# Redesigning a minibinder against a DUF3168 domain-containing protein

The target was a DUF3168 domain-containing protein.

Target sequence: MIELALKAALERLTGLDVYPLLLPDELQEGITYQCISDPELYAGLLRTGLIAGRFQIAIYLLNDYTRLLQLDKKISAEWTAIVHGQLEGFPVQNVVRGGIQQSKSVLTSGNIQYRLVRDFTFHYRDASP

Starting binder sequence: SKRKRLVDTIPIFLDPEEERELRERIKEVNATGKAEVTMVKKKDSKGREYYVITARELIDEDN

Structure prediction before any mutation:
């Protein structure tokens, strides 16, 4: 599954813990991923078996906005270089970087939690019929 | 008389088994008479072989 490859890649690239969908309530730093779209691409009436998997990657860091931007750049550079290659052993045809959204929250501790969300579209073939 | 309208262009990497299977599907789709689908082998700038699938829709422009 591409989700397992995404998790492993993010852990390796960032050193942060990675979770599906939501960051656990007790955690203030980490990464989440979420598939928000995964249509099979058709060429007119032809089923191609090619999936356009759009994933949102959210990075949460305390007090270090510069590191947040550096991690986004690092992930983007590695993933957009994939052409007919692999994401942690998962075959990927290419990766397109999408939009960005950023925010911050002041926590009860007084720390500032920065959040950066980056969209990526992974093109890959689905082995299922 | 019918005219053709470009609907989709899809680049894709395929191994030989995938290519054969997809060409059979293309034949089935084209046999319907409602579409014209072609698949042409190409090379990228690094010499990697890939395919471009082009789909056209058949449109009656006489009416």
């Amino acid at each position: 599954m591409i989700e397992l490859a995404l998790k492993a890649a993010l852990e390796r690239l960032t050193g942060l813990d990675v979770y599906p969908l939501l960051l656990p309530d007790e955690l203030q730093e980490g990464i989440t991923y979420q598939c928000i779209s995964d249509p099979e691409l058709y060429a007119g009436l032809l089923r191609t078996g090619l999936i356009a998997g759009r994933f949102q990657i959210a990075i949460y860091l305390l007090n270090d906005y510069t590191r947040l931007l550096q991690l986004d750049k690092k992930i983007s550079a590695e993933w957009t270089a994939i052409v007919h290659g692999q994401l942690e052993g998962f075959p990927v045809q290419n990766v397109v970087r999408g939009g960005i959204q950023q925010s911050k929250s002041v926590l009860t501790s007084g720390n500032i939690q920065y959040r950066l969300v980056r969209d990526f579209t992974f093109h890959y073939r689905d082995a299922s019929p | 008389s019918k005219r053709k309208r470009l609907v989709d262009t899809i680049p894709i990497f395929l191994d030989p088994e995938e290519e054969r299977e997809l060409r059979e599907r293309i034949k089935e789709v084209n046999a319907t008479g409602k579409a014209e689908v072609t698949m042409v082998k190409k090379k990228d700038s690094k010499g990697r072989e890939y395919y471009v699938i082009t789909a056209r829709e058949l449109i009656d422009e006489d009416n």

All structures and binding effects described here were predicted by computation, not measured.

## Round 1: Asp8Phe and Glu18Asp

Asp8, in the binder's first strand, touched target Ala43 and hydrogen-bonded to the backbone of target Gly44. Glu18, in the binder's helix, formed a salt bridge with target Arg125.

The calculation disfavored the pair, leaving the starting design as the reference, the best so far. Phe8 lay against Ala43 and Gly44 without the hydrogen bond, while Asp18 kept the salt bridge. The ring's added contact may not have repaid the lost bond.

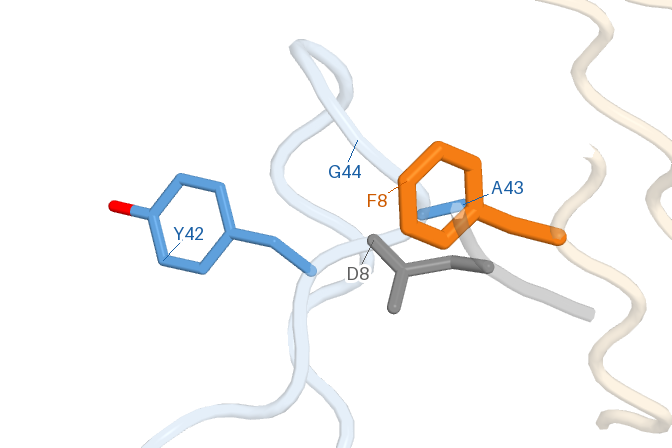
Asp8Phe beside target Tyr42, Ala43 and Gly44, with the old side chain gray, the new one orange and target residues blue. Here and below, any dashes link polar atoms that lie close in one sampled model; the description keeps to bonds found in a majority of the models.

## Round 2: Phe13Leu and Leu14Met

Both swaps fell in a binder loop, where Phe13 rested against target Val83, His84 and Gln93, and Leu14 against target Arg125.

They were predicted to destabilize the complex and were dropped. Leu13 kept a backbone hydrogen bond to Gln93 but no longer reached Val83, and Met14 found no lasting partner. Leucine probably covered this patch less fully than an aromatic ring.

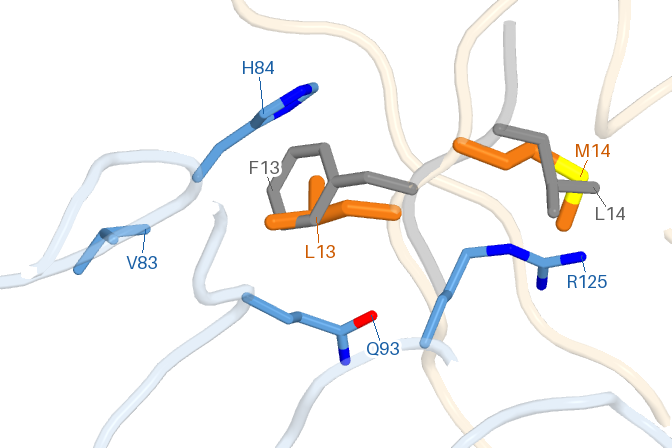
Phe13Leu and Leu14Met with target Val83, His84, Gln93 and Arg125.

## Round 3: Leu14Tyr and Arg48Asn

Binder Leu14 contacted target Arg125. Arg48, in the binder's third strand, lay against target Val83 and hydrogen-bonded to its backbone.

The result was a predicted loss, and the reference stood. Tyr14 only grazed target His84, and Asn48 made no persistent contact. Asparagine was probably too short to replace arginine here.

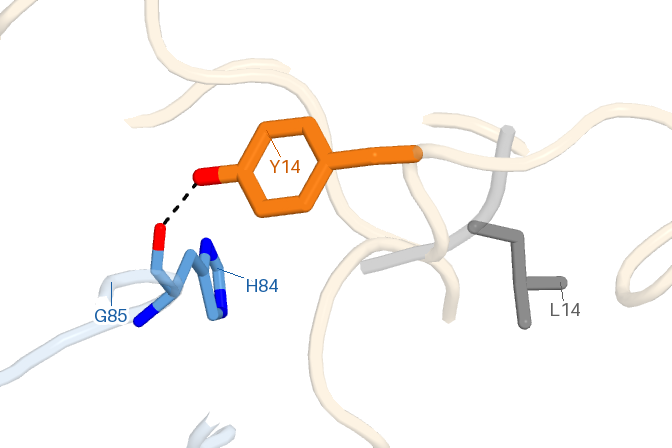
Leu14Tyr near target His84 and Gly85, with the old binder superimposed on the new pose.

## Round 4: Phe13Asn, Leu22Phe and Arg25His

Binder Phe13 covered target Val83, His84 and Gln93. In the helix, Leu22 touched target Leu46, and Arg25 hydrogen-bonded to the backbone of target Arg47.

The combination was predicted to be deleterious and was not kept. Asn13 gained a hydrogen bond to His84 but lost Val83, Phe22 additionally reached target Thr48 and Arg125, and His25 lost the backbone bond. The new contacts apparently did not make up for those surrendered.

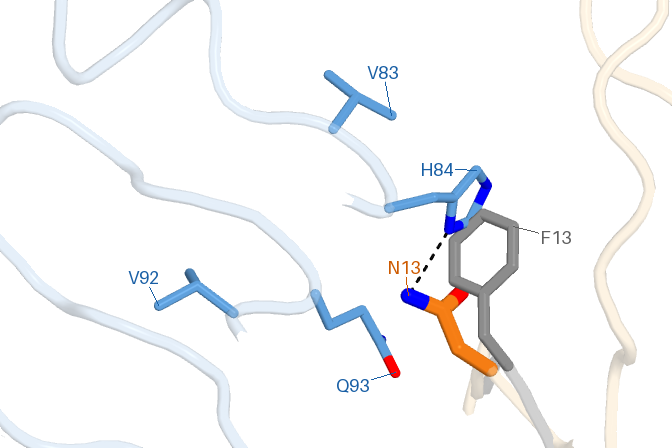
Phe13Asn with target Val83, His84, Val92 and Gln93.

## Round 5: Leu22Ser, Arg25Met and Ile26Val

Binder Leu22 and Ile26 both met target Leu46, beside the bond from binder Arg25 to the backbone of target Arg47.

These swaps were disfavored, leaving the reference unchanged. Ser22 hardly reached Leu46, Val26 still touched it, and Met25 lay against Leu46 and Arg47 without a hydrogen bond. Thinner nonpolar cover for Leu46, or the missing bond, could explain the result.

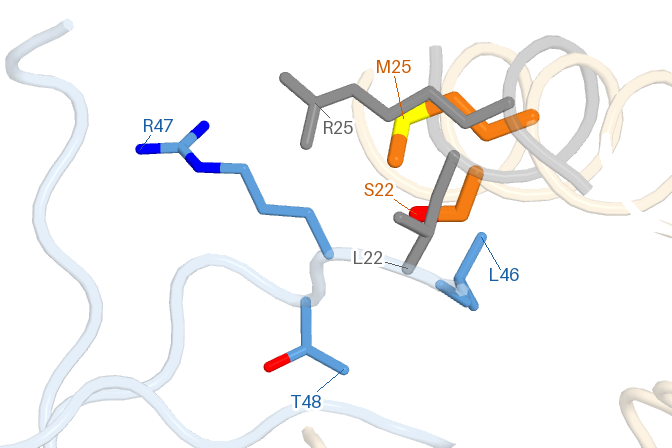
Arg25Met and Leu22Ser with target Leu46, Arg47 and Thr48.

## Round 6: Phe13Arg and Ile53Ala

Binder Phe13 sat against target Val83, His84 and Gln93, while Ile53, in the third strand, contacted target Ala43 and Leu46.

The predicted loss was large, and both swaps were discarded. The binder could not be placed reliably, so no new contacts could be read. Removing large hydrophobic side chains from separate patches plausibly left too little to anchor it.

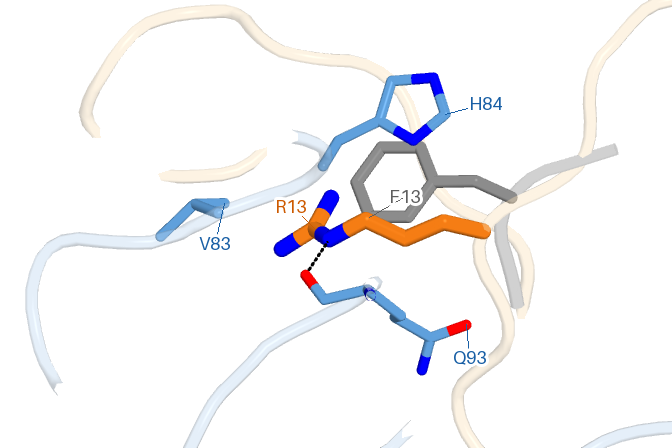
Phe13Arg with target Val83, His84 and Gln93.

## Round 7: Leu14Gln and Ile53Lys

In the reference, Leu14 leaned on target Arg125, and Ile53 on target Ala43 and Leu46.

The pair was predicted to destabilize the complex severely and was rejected. Again no dependable pose emerged. A lysine charge beside nonpolar target residues would probably be costly, although its effect could not be separated from that of Gln14.

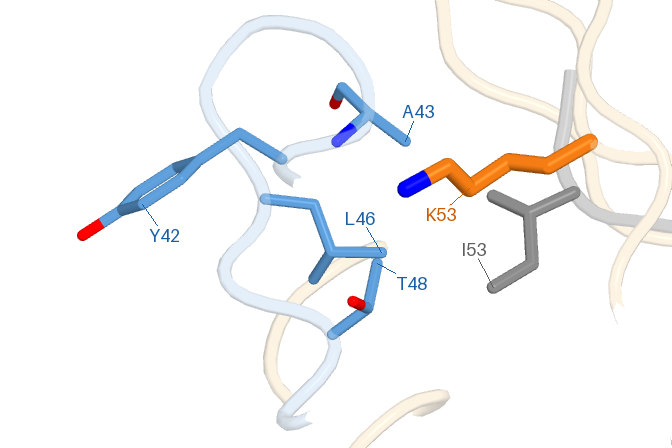
Ile53Lys near target Tyr42, Ala43, Leu46 and Thr48, with the variant superimposed on the earlier design's pose.

## Round 8: Phe13Tyr and Glu18Ala

Binder Phe13 touched target Val83, His84 and Gln93, and binder Glu18 paired with the charge of target Arg125.

The calculation favored this variant, which became the reference. Tyr13 kept Val83 and His84 and reached target Asn94, while binder Asp15 took over hydrogen bonding to Gln93. Ala18 still touched Arg125, as binder Glu17 now did, but binder Asp8 and Arg25 lost their bonds to the target backbone. A small residue at 18 may have let the loop settle differently while retaining its ring, though neither swap was tested alone.

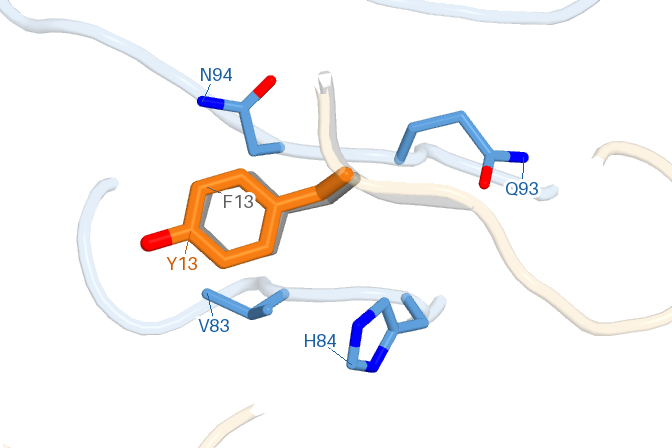
Phe13Tyr near target Val83, His84, Gln93 and Asn94, with the old binder superimposed on the new pose.

## Round 9: Tyr13Gln, Ala55Met and Glu57Arg

Binder Tyr13 contacted target Val83, His84 and Asn94. In the third strand, Ala55 met target Ala43, and Glu57 touched target Leu45 and hydrogen-bonded to its backbone.

The set was predicted to be strongly deleterious and was abandoned. No trustworthy pose was available to explain why. Loss of the ring, crowding at 55 and charge reversal at 57 were all possible causes.

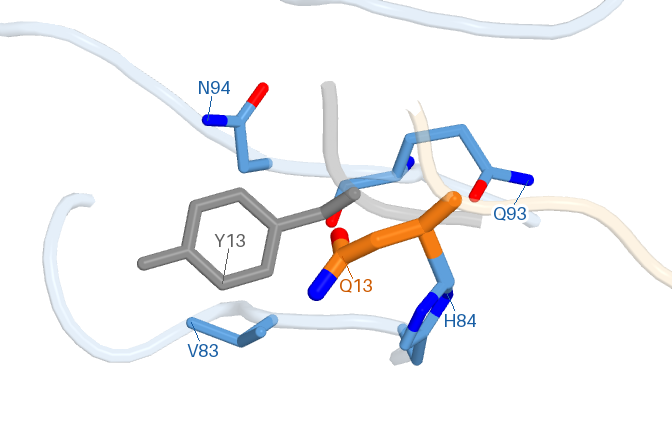
Tyr13Gln with target Val83, His84, Gln93 and Asn94.

## Round 10: Ile26Val and Arg48Lys

Binder Ile26 rested on target Leu46, and binder Arg48 on target Val83.

A predicted loss followed, so the reference was retained. Val26 and Lys48 kept the same partners, and the contacts therefore did not explain the difference.

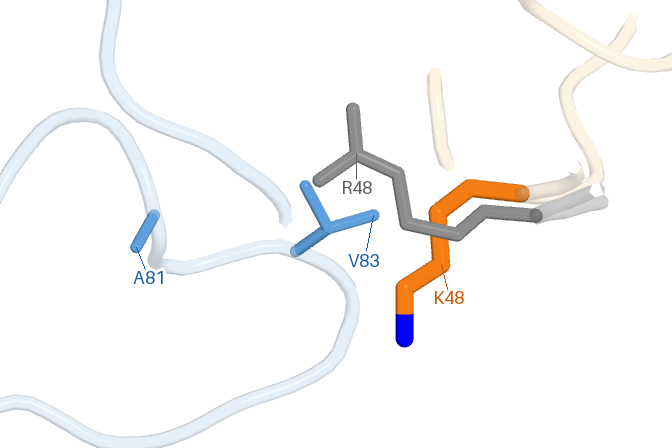
Arg48Lys with target Ala81 and Val83.

## Round 11: Ala18Gln and Lys34Gly

Binder Ala18 lay against target Arg125, while Lys34, in a binder loop, only brushed target Leu45.

The calculation strongly disfavored the pair, and neither was kept. Gly34 had no steady partner. Gln18 hydrogen-bonded to target Gln93, but binder Asp15 lost its bonds to that residue and Tyr13 lost target His84. The longer side chain may have displaced the loop, and glycine may also have loosened the fold.

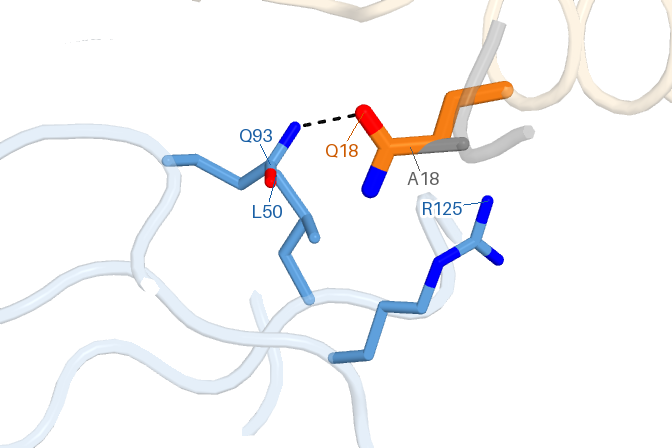
Ala18Gln with target Leu50, Gln93 and Arg125.

## Round 12: Glu17Ile and Thr38Lys

Glu17, in the binder's helix, formed a salt bridge with target Arg125. Thr38, in the second strand, had no lasting target contact.

The swaps were predicted to stabilize the complex, and both entered the reference. Ile17 lay against Arg125, while Lys38 made no steady contact. Arginine offers a nonpolar stem as well as a charge, so isoleucine may have suited it, although an indirect contribution from Lys38 remained possible.

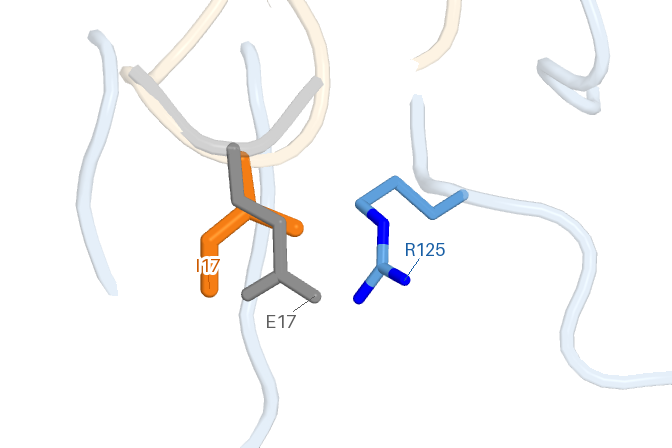
Glu17Ile with target Arg125.

## Round 13: Ile17Glu and Ala18Leu

Binder Ile17 and Ala18 both contacted target Arg125.

This round brought a large predicted loss, and the reference held. Glu17 scarcely met Arg125. Leu18 touched it and target Leu50, but binder Tyr13, Asp15 and Leu22 lost contact with target His84, Gln93 and Leu46, respectively. As in round 11, bulk at 18 seemed to disturb the loop, though giving up Ile17 may also have mattered.

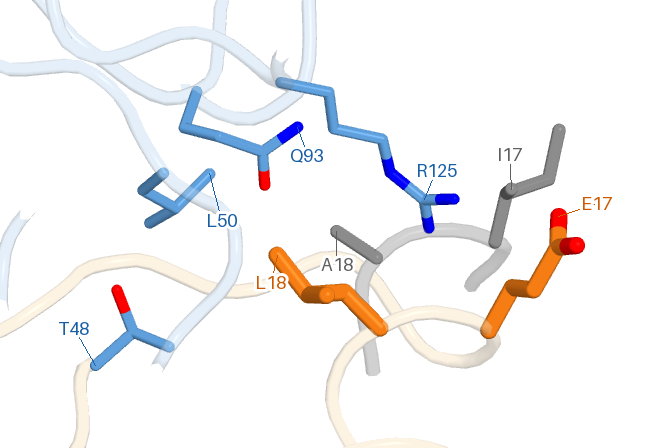
Ala18Leu and Ile17Glu with target Thr48, Leu50, Gln93 and Arg125.

## Round 14: Leu14Val and Ala35Phe

Binder Leu14 now only skimmed target Leu50, His84 and Gln93, and Ala35, in the second strand, lightly touched target Leu45.

The variant was predicted to be deleterious and was set aside. Val14 met target Arg125 and Phe35 met target Gly44 and Leu45, but the pose shifted, parting binder Ile10 from target Ala43 and Tyr13 from target Asn94. Accommodating the new side chains probably compromised the fit elsewhere.

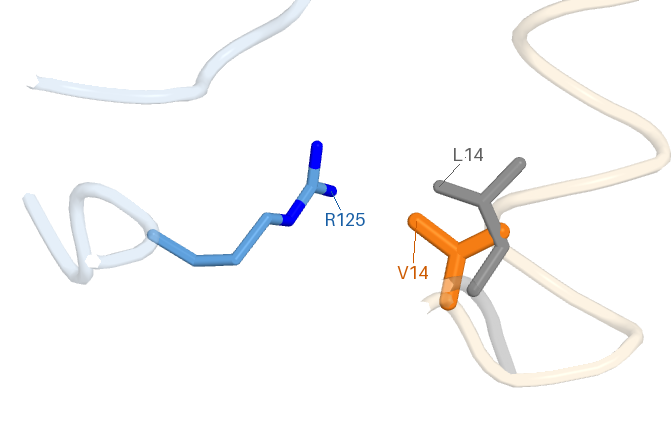
Leu14Val near target Arg125, with the old binder superimposed on the new pose.

## Round 15: Leu22Val, Thr54Asn and Arg56Tyr

Binder Leu22 contacted target Leu46 and Thr48. Thr54 and Arg56, in the third strand, had no steady target partners.

Together the swaps were predicted to be beneficial and were carried forward. Val22 only grazed Leu46 and Thr48, and Asn54 and Tyr56 made no lasting contact. Elsewhere, binder Leu14, Ala35 and Ile53 gained contact with target Leu50, Leu45 and Leu46, respectively, while Glu57 lost its hold on Leu45. The benefit may have come indirectly through repacking, with no single swap clearly responsible.

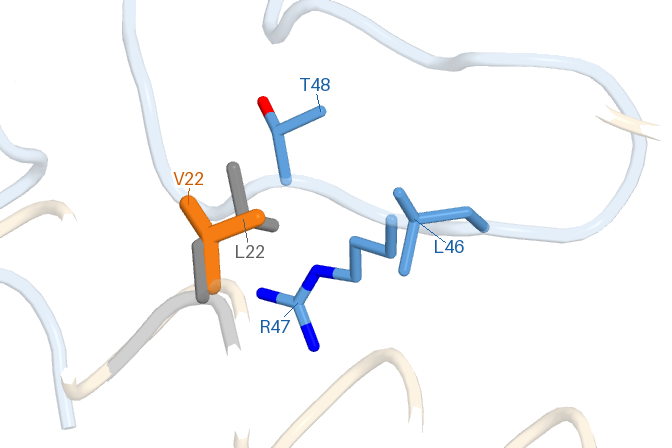
Leu22Val with target Leu46, Arg47 and Thr48.

## Round 16: Ile12Val, Glu49Val and Glu57Asp

Among these binder strand residues, Ile12 touched target Leu50, Glu49 hydrogen-bonded through its backbone to target His84, and Glu57 brushed target Leu45.

The set was predicted to be roughly neutral and was not adopted. Each replacement kept its predecessor's contact. A backbone bond needs no particular side chain, which probably explained the tolerance at 49.

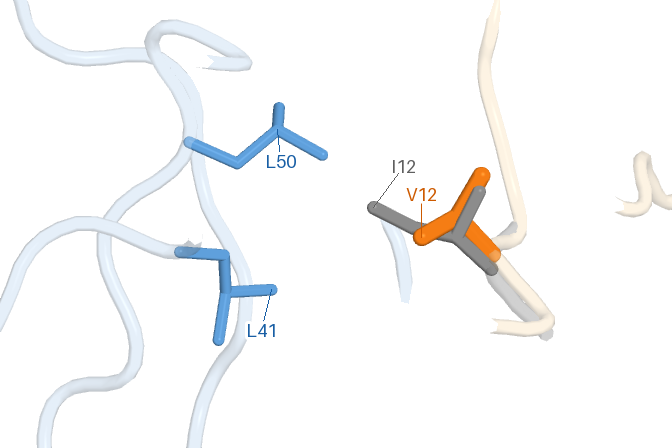
Ile12Val with target Leu41 and Leu50.

## Round 17: Glu21Ile and Ile26Tyr

In the binder's helix, Glu21 formed a salt bridge with target Arg125, and Ile26 sat against target Leu46.

The swaps were heavily disfavored and were dropped. No reliable bound arrangement was found. Isoleucine could not supply the salt bridge and tyrosine may have crowded Leu46, but either explanation remained conjecture.

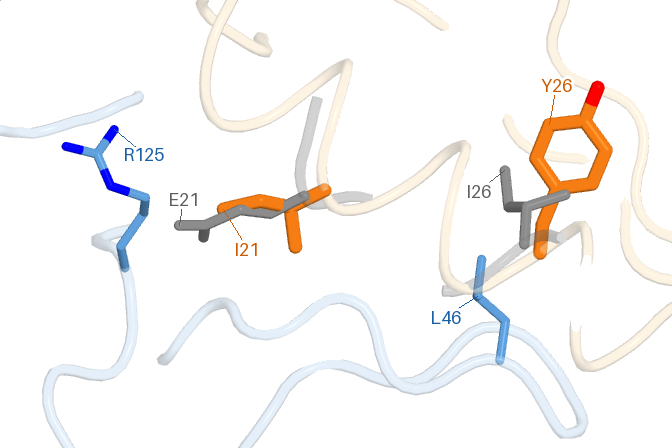
Ile26Tyr and Glu21Ile with target Leu46 and Arg125.

## The final design and what the target wants

The best design was the reference from round 15, with a large predicted gain over the start. It carried Phe13Tyr, Glu17Ile, Glu18Ala, Leu22Val, Thr38Lys, Thr54Asn and Arg56Tyr, and its interface was modelled with confidence.

Final binder sequence: SKRKRLVDTIPIYLDPIAEREVRERIKEVNATGKAEVKMVKKKDSKGREYYVINAYELIDEDN

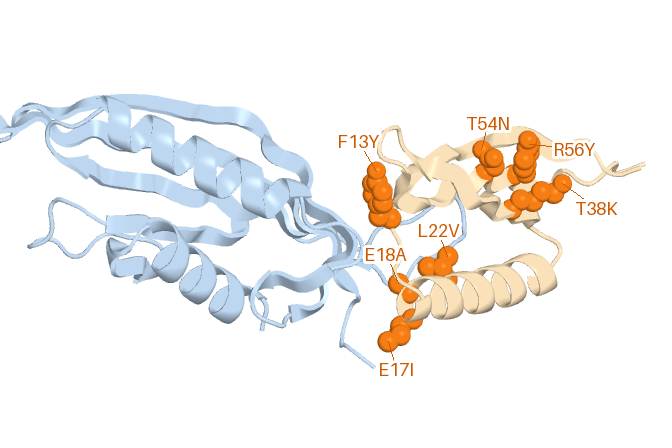
The whole final complex, with the target pale blue, the binder pale orange and side chains that differ from the start as orange spheres.

Because swaps always came in groups, preferences at single positions are inferences. Along the target loop bearing Ala43, Leu45 and Leu46, the predictions favored a compact nonpolar surface formed by binder Ile10, Ile26, Val29, Ala35, Val37, Ile53 and Ala55, with Ile12 and Leu14 covering nearby target Leu50.

Around target Val83, His84, Gln93 and Asn94, they favored an aromatic residue at binder position 13, supported by Arg48 and by hydrogen bonds from Asp15 and the backbone of residue 49. At target Arg125, they favored nonpolar contact from binder Ile17, a small alanine at 18 and a negative charge at 21.

The predictions argued against removing the ring at 13, replacing Leu14 or Arg48, enlarging Ala18, changing the size of Ile26, or making position 53 small or charged. They also tended to disfavor new contacts that came at the expense of existing ones.